Student: The starting design is a 70-residue minibinder against a Myrtales protein, major strawberry allergen Fra a 1.06-like.

Target: MGVTCFSQEFTTSVSPSRMFKALVLESHNLIPKIVPQGIKSIEFVEGDGGVGSIKQTNFPEGGHFKCLKHRIDAIDTMNFICKYTLIEGDIIFDKLEKVVYEVKFEASSTGGCVCKMTSEYI

Starting binder: MLSEKEIKELIEDAKKLGESVVRKKGRKPSEFSDEEAIFVLMLQMLLPPPYNEKESYEEFKEYLEKNKNQ

Predicted complex (target, then binder):
Amino acid sequence: MGVTCFSQEFTTSVSPSRMFKALVLESHNLIPKIVPQGIKSIEFVEGDGGVGSIKQTNFPEGGHFKCLKHRIDAIDTMNFICKYTLIEGDIIFDKLEKVVYEVKFEASSTGGCVCKMTSEYI
Amino acid sequence: MLSEKEIKELIEDAKKLGESVVRKKGRKPSEFSDEEAIFVLMLQMLLPPPYNEKESYEEFKEYLEKNKNQ
Repeated sequence: MGVTCFSQEFTTSVSPSRMFKALVLESHNLIPKIVPQGIKSIEFVEGDGGVGSIKQTNFPEGGHFKCLKHRIDAIDTMNFICKYTLIEGDIIFDKLEKVVYEVKFEASSTGGCVCKMTSEYI
Repeated sequence: MLSEKEIKELIEDAKKLGESVVRKKGRKPSEFSDEEAIFVLMLQMLLPPPYNEKESYEEFKEYLEKNKNQ
């Protein structure tokens, strides 16, 4: 099997635009403050958050994970979609495998948001 | 530029989605902290399969504890 794809959906009462802002646009400013014992920092090691930027997630010392790097492939602020690729990290031991992700925040018929997350080995 | 009020509001928004992720894994809100819920959510967004597919919050939490102590 050369490709593995995984999809999940979650619902929340929060609007799509606010979820997109919290988890995509501002996550590097928010997440390390909330859970420093699990995520030490999130930094742009290339770019400023636009397409082509590389975000590095750093984990606390002493754990199994050191860091992950994701390249932003697409950002759609009109439809609240972000596509990104895991390009480097301790967990990708096979060295040639990359994982492509998409997160999408859609309006729910009940007034909140449906969050759709996919990941796929390529 | 975000104000402190906006930052607090966005944190609460993130927590609400984190709760949904943890509940989908069959856990009650009382069985995890908000920080743990957000951590699980971030791992779902950042880790490759199968690590982002794990069915049990407890199982993944144990994995992290083992690696922390090694």

How does it sit?

Tutor: Every structure and binding outcome here is computed rather than measured. The binder's first helix lies along target Phe10, Val14 and Leu30, with binder Glu9 and Asp13 pairing with target Arg18. Its second helix meets target Leu23, Ile31 and Ile39, the following loop reaches target Tyr121, and its third helix touches target His64 and Phe65.

Student: How does the binder substitution Phe60→Ile look for binding?

Tutor: Promising: predicted binding improves, making this the running best. Neither side chain, in the third helix, touches the target steadily. Elsewhere, binder Tyr63 gains contact with target Gly63, and binder Asn67 hydrogen-bonds to target Gln37's backbone, so the benefit may be indirect.

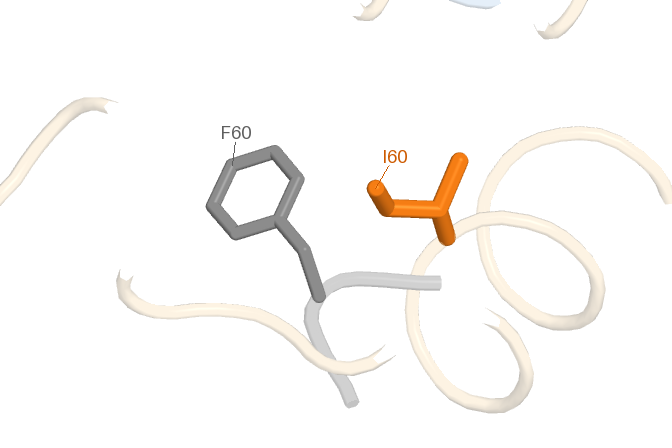
Phe60→Ile, with the old side chain gray and the new one orange; target residues, blue in close-ups, are too distant to appear here. Throughout, dashed lines are the polar contacts of just the one model drawn; the text follows the consensus of the predictions, so the two can differ.

Student: Do Lys16→Asp and Ala37→Ile hurt binding?

Tutor: No, they are predicted to help, and both join the running best. In the first helix, Asp16 keeps lysine's contact with target Val14 and adds a hydrogen bond to target Thr12, whose hydroxyl suits a carboxylate. Second-helix position 37 makes no lasting contact either way. Neither substitution can be credited alone.

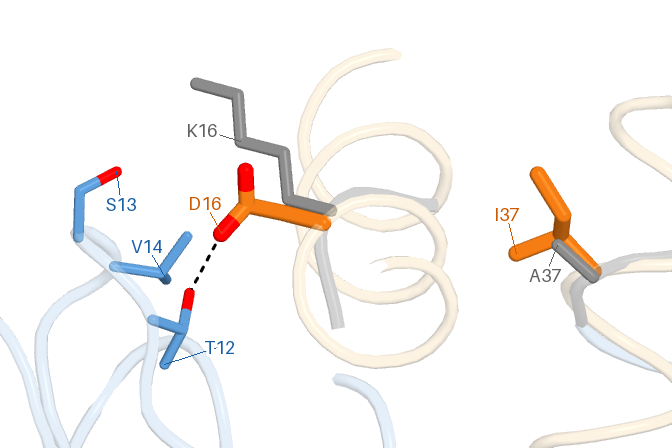
Lys16→Asp and Ala37→Ile, with target Thr12, Ser13 and Val14.

Student: Would a Leu64→Phe, Asn67→Arg variant bind better or worse than the running best?

Tutor: Worse, by prediction. In the third helix, Phe64 adds target Gly38 to leucine's contacts, while Arg67 trades a hydrogen bond to target Gln37's backbone for one to target Glu61's. The larger side chains reach farther but may fit these target loops less well.

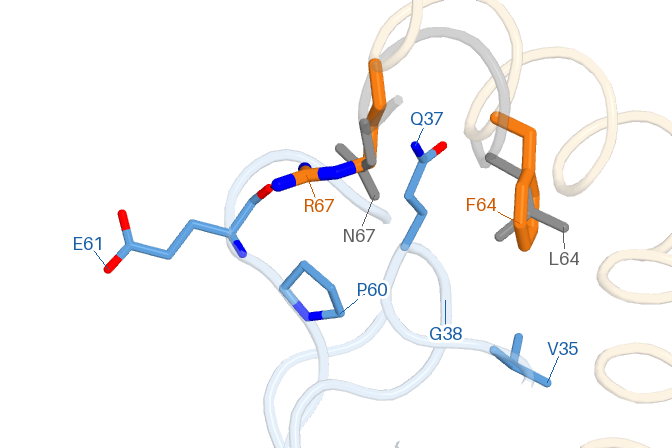
Leu64→Phe and Asn67→Arg, with target Val35, Gln37, Gly38, Pro60 and Glu61.

Student: With Lys25→Arg and Ile38→Glu, would you expect a stronger or weaker binder?

Tutor: Weaker, as modelled. Arg25, in the first helix, loses lysine's hydrogen bond to target Gln8. Glu38, in the second, still meets target Ile34, but puts a charge against a hydrophobic side chain. Either could be costly.

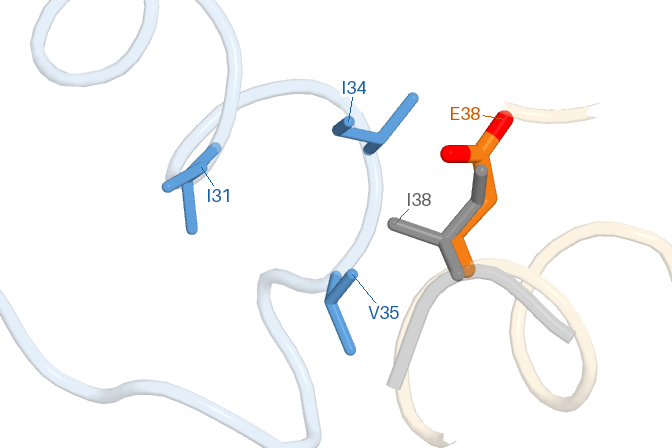
Ile38→Glu, with target Ile31, Ile34 and Val35.

Student: How do Ala14→Ile and Tyr57→Phe look?

Tutor: Promising: computed binding improves, and the running best takes both. Ala14, in the first helix, only grazes target Leu23, whereas isoleucine nestles among target Ala22, Leu23, Leu30 and Ile31. Third-helix position 57 has no steady contact before or after. Filling that hydrophobic patch is a plausible explanation, though this step doesn't isolate it.

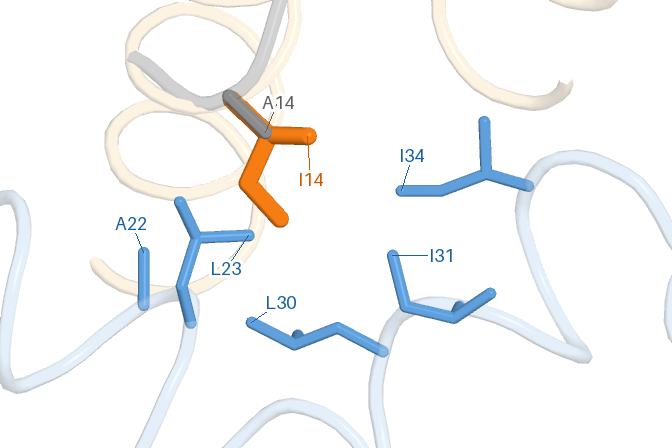
Ala14→Ile, with target Ala22, Leu23, Leu30, Ile31 and Ile34.

Student: Do Pro48→Ala and Leu64→His hurt?

Tutor: Yes, they hurt predicted binding. Ala48 retains proline's contacts with target Val99 and Tyr121 but may loosen the binder's loop. The more polar His64 gives up leucine's contact with target Gln37. The blame could lie with either.

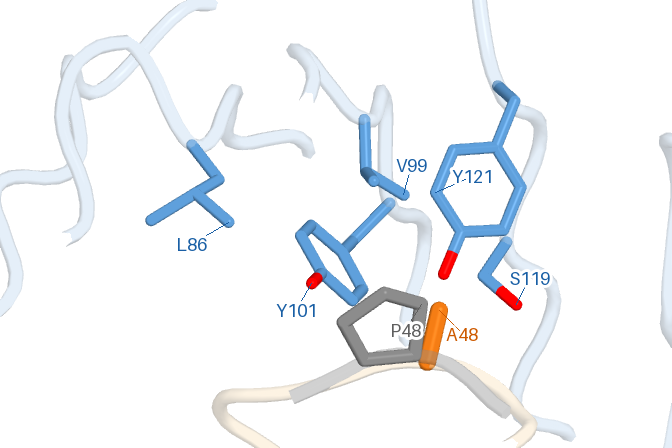
Pro48→Ala, with target Leu86, Val99, Tyr101, Ser119 and Tyr121.

Student: Would Phe39→Asn fare better or worse than the running best?

Tutor: Worse, the prediction says. From the second helix, phenylalanine rests on target Gly38 and Ile39; asparagine touches target Val35 instead. Binder Gln44 also loses its hydrogen bond to target Gln8. This lone substitution suggests the site wants a large nonpolar side chain.

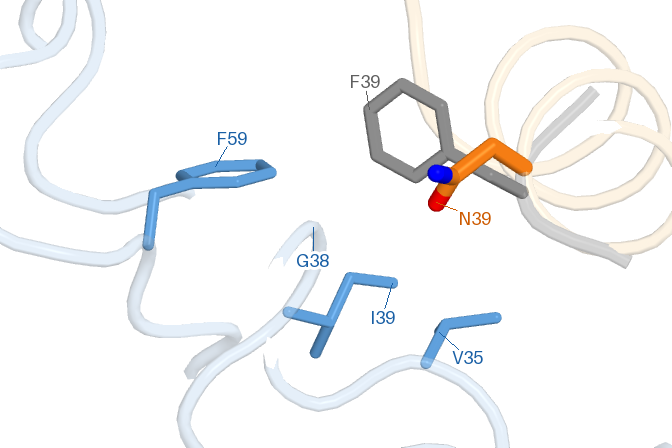
Phe39→Asn, with target Val35, Gly38, Ile39 and Phe59.

Student: Would Ile7→Val with Glu35→Val make a stronger or weaker binder?

Tutor: Neither; predicted binding is comparable, so the running best stands. The smaller Val7, in the first helix, still reaches target Leu30. Valine at second-helix position 35 keeps contact with target Val35 and drops target Gln37, apparently at little cost.

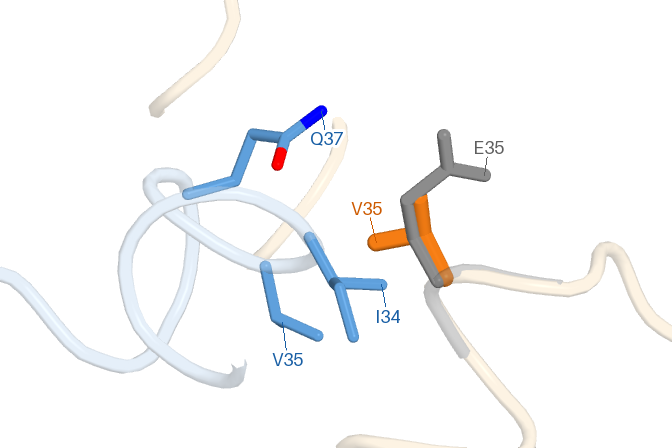
Glu35→Val, with target Ile34, Val35 and Gln37.

Student: How does Lys68→Arg look?

Tutor: Unremarkable: computed binding is unchanged, and it isn't kept. Both positive side chains, late in the third helix, merely brush target Gln37.

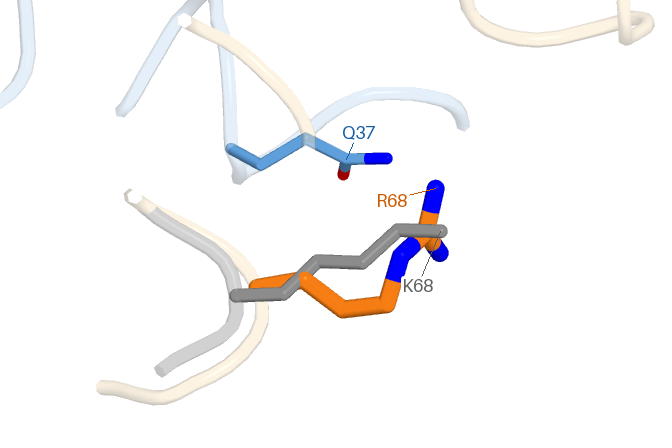
Lys68→Arg, with target Gln37.

Student: Do Asp16→Asn and Tyr51→Met hurt?

Tutor: No, predicted binding is essentially unchanged, and neither is adopted. Asn16 loses the hydrogen bond to target Ser13's backbone but keeps the one to target Thr12, so the charge may be dispensable. In the loop, Met51 stays on target Ile91 and swaps target Leu96 for Phe93, another hydrophobic partner.

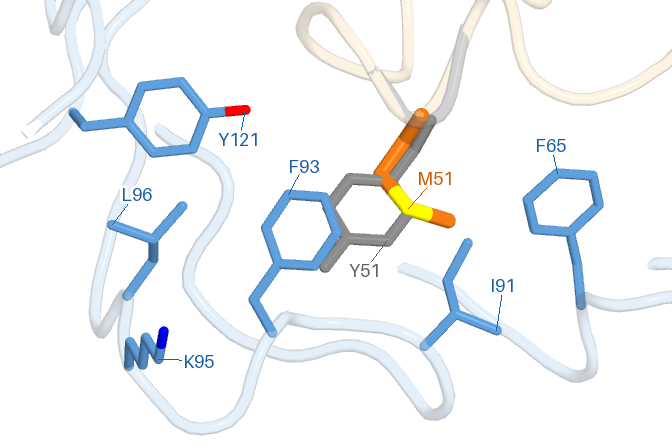
Tyr51→Met, with target Phe65, Ile91, Phe93, Lys95, Leu96 and Tyr121.

Student: Would Glu35→Phe with Leu41→Thr bind better or worse?

Tutor: Worse than the running best, as computed. Phe35 leaves target Val35 and Gln37 for Ile34. The short, polar Thr41, in the second helix, loses leucine's hold on target Leu23, and binder Ile14 parts from target Leu30 and Ile31. Poorer hydrophobic packing seems the likely cause.

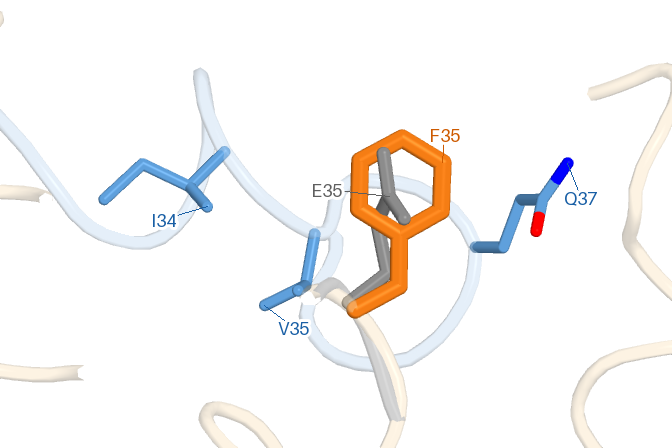
Glu35→Phe, with target Ile34, Val35 and Gln37.

Student: Would you call a variant with Glu6→Arg and Glu35→Val stronger or weaker?

Tutor: Weaker, by prediction. First-helix Glu6 hardly touches target Lys21, but arginine brings a like charge close to it. Position 35 again loses target Gln37. Since that valine is tolerated alongside Ile7→Val, repulsion from Arg6 is the likelier culprit.

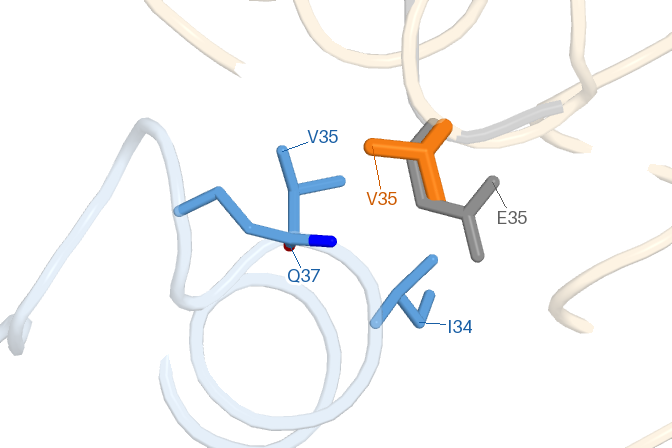
Glu35→Val, with target Ile34, Val35 and Gln37.

Student: How do Lys24→Gln and Pro50→Lys look?

Tutor: Unremarkable: modelled binding holds level, so neither is kept. First-helix Gln24 preserves lysine's contact with target Phe10 and hydrogen bond to target Glu9's backbone. In the loop, Pro50 skims target Tyr121, while Lys50 forms salt bridges with target Asp94 and Glu97 and takes over binder Pro49's backbone hydrogen bond to that tyrosine. Water may compete with the new charge pairs.

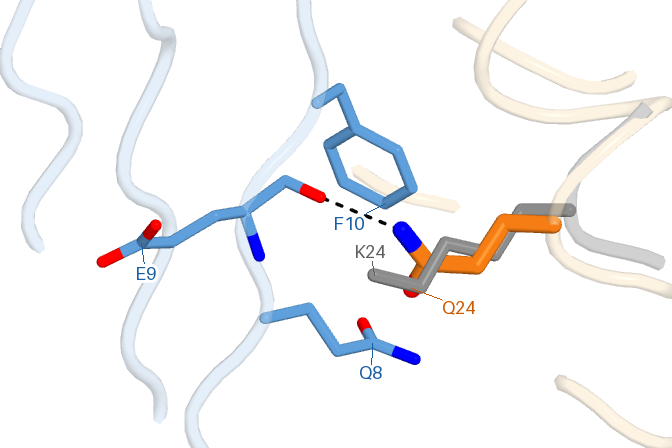
Lys24→Gln, with target Gln8, Glu9 and Phe10.

Student: Does Glu35→Arg hurt?

Tutor: No, predicted binding barely moves, and the running best stays. Arginine keeps target Val35, loses target Gln37 and hydrogen-bonds to target Ile34's backbone. Either charge seems acceptable here.

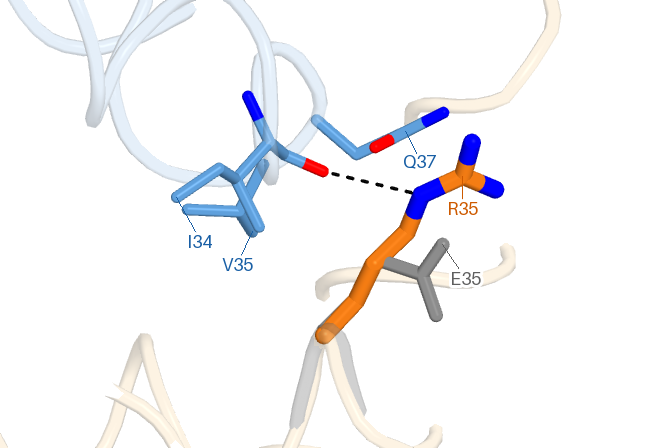
Glu35→Arg, with target Ile34, Val35 and Gln37.

Student: Would Ile7→Lys with Ile14→Ala bind better or worse?

Tutor: Neither; it is predicted to be about the same and isn't adopted. Lys7 still lies against target Leu30, though near the like-charged target Lys33. Ala14 surrenders nearly all of isoleucine's packing. The contacts don't explain this tolerance, which cautions against crediting Ile14 alone for the earlier gain.

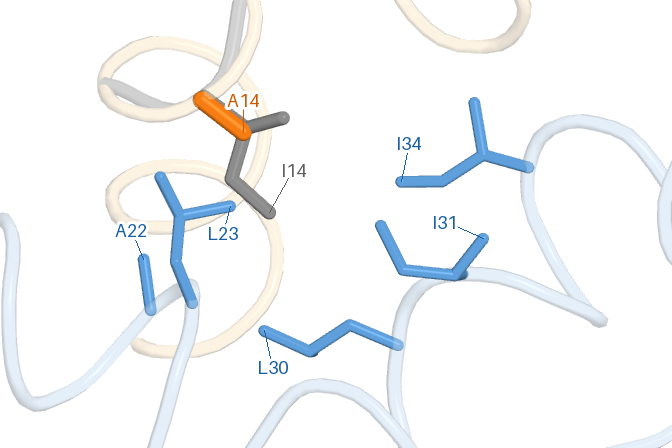
Ile14→Ala, with target Ala22, Leu23, Leu30, Ile31 and Ile34.

Student: And Leu17→Gln with Glu35→Asn: stronger or weaker?

Tutor: Weaker, as predicted. First-helix Gln17 keeps leucine's target neighbors Thr12, Met19 and Cys115 and adds Leu23, but brings an amide into largely nonpolar surroundings. Binder Asp16 and Ser20 lose their hydrogen bonds to the target, and Asn35 loses target Gln37. I suspect Gln17, though it isn't isolated.

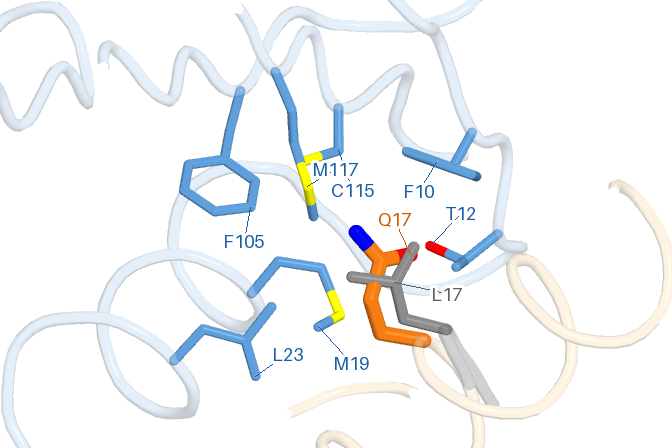
Leu17→Gln, with target Phe10, Thr12, Met19, Leu23, Phe105, Cys115 and Met117.

Student: Which design is best overall?

Tutor: The one carrying Ala14→Ile, Lys16→Asp, Ala37→Ile, Tyr57→Phe and Phe60→Ile. It is predicted to bind far better than the start, with a confidently modelled interface.

Final binder: MLSEKEIKELIEDIKDLGESVVRKKGRKPSEFSDEEIIFVLMLQMLLPPPYNEKESFEEIKEYLEKNKNQ

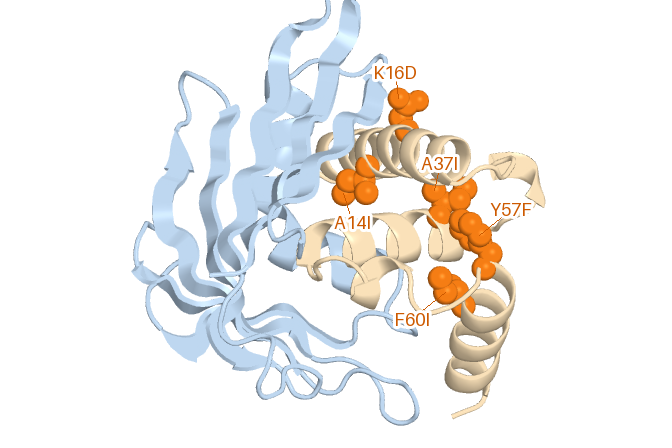
The final complex, with the target pale blue, the binder pale orange and side chains differing from the start as orange spheres.

Student: What does this target want from a binder?

Tutor: The predictions favor a hydrophobic center with polar contacts around it. Binder Leu17, Ile38, Leu41, Met42 and Met45 cover target Met19, Leu23, Ile31 and Ile34, and the clearest single case is Phe39 against target Gly38 and Ile39. Ile14 adds packing but appears dispensable. Around these, the favored design has acidic Glu9 and Asp13 facing target Arg18, a hydrogen-bonding side chain at 16 for target Thr12, Pro48 by target Tyr121, and Leu64 and Asn67 by target Gln37. Positions without steady contact, such as 60, can matter too.

The predictions disfavor asparagine at 39 and, less certainly because those substitutions come in pairs, polar side chains at 17, 38 or 41, a positive charge near target Lys21, and extra bulk at 64 and 67.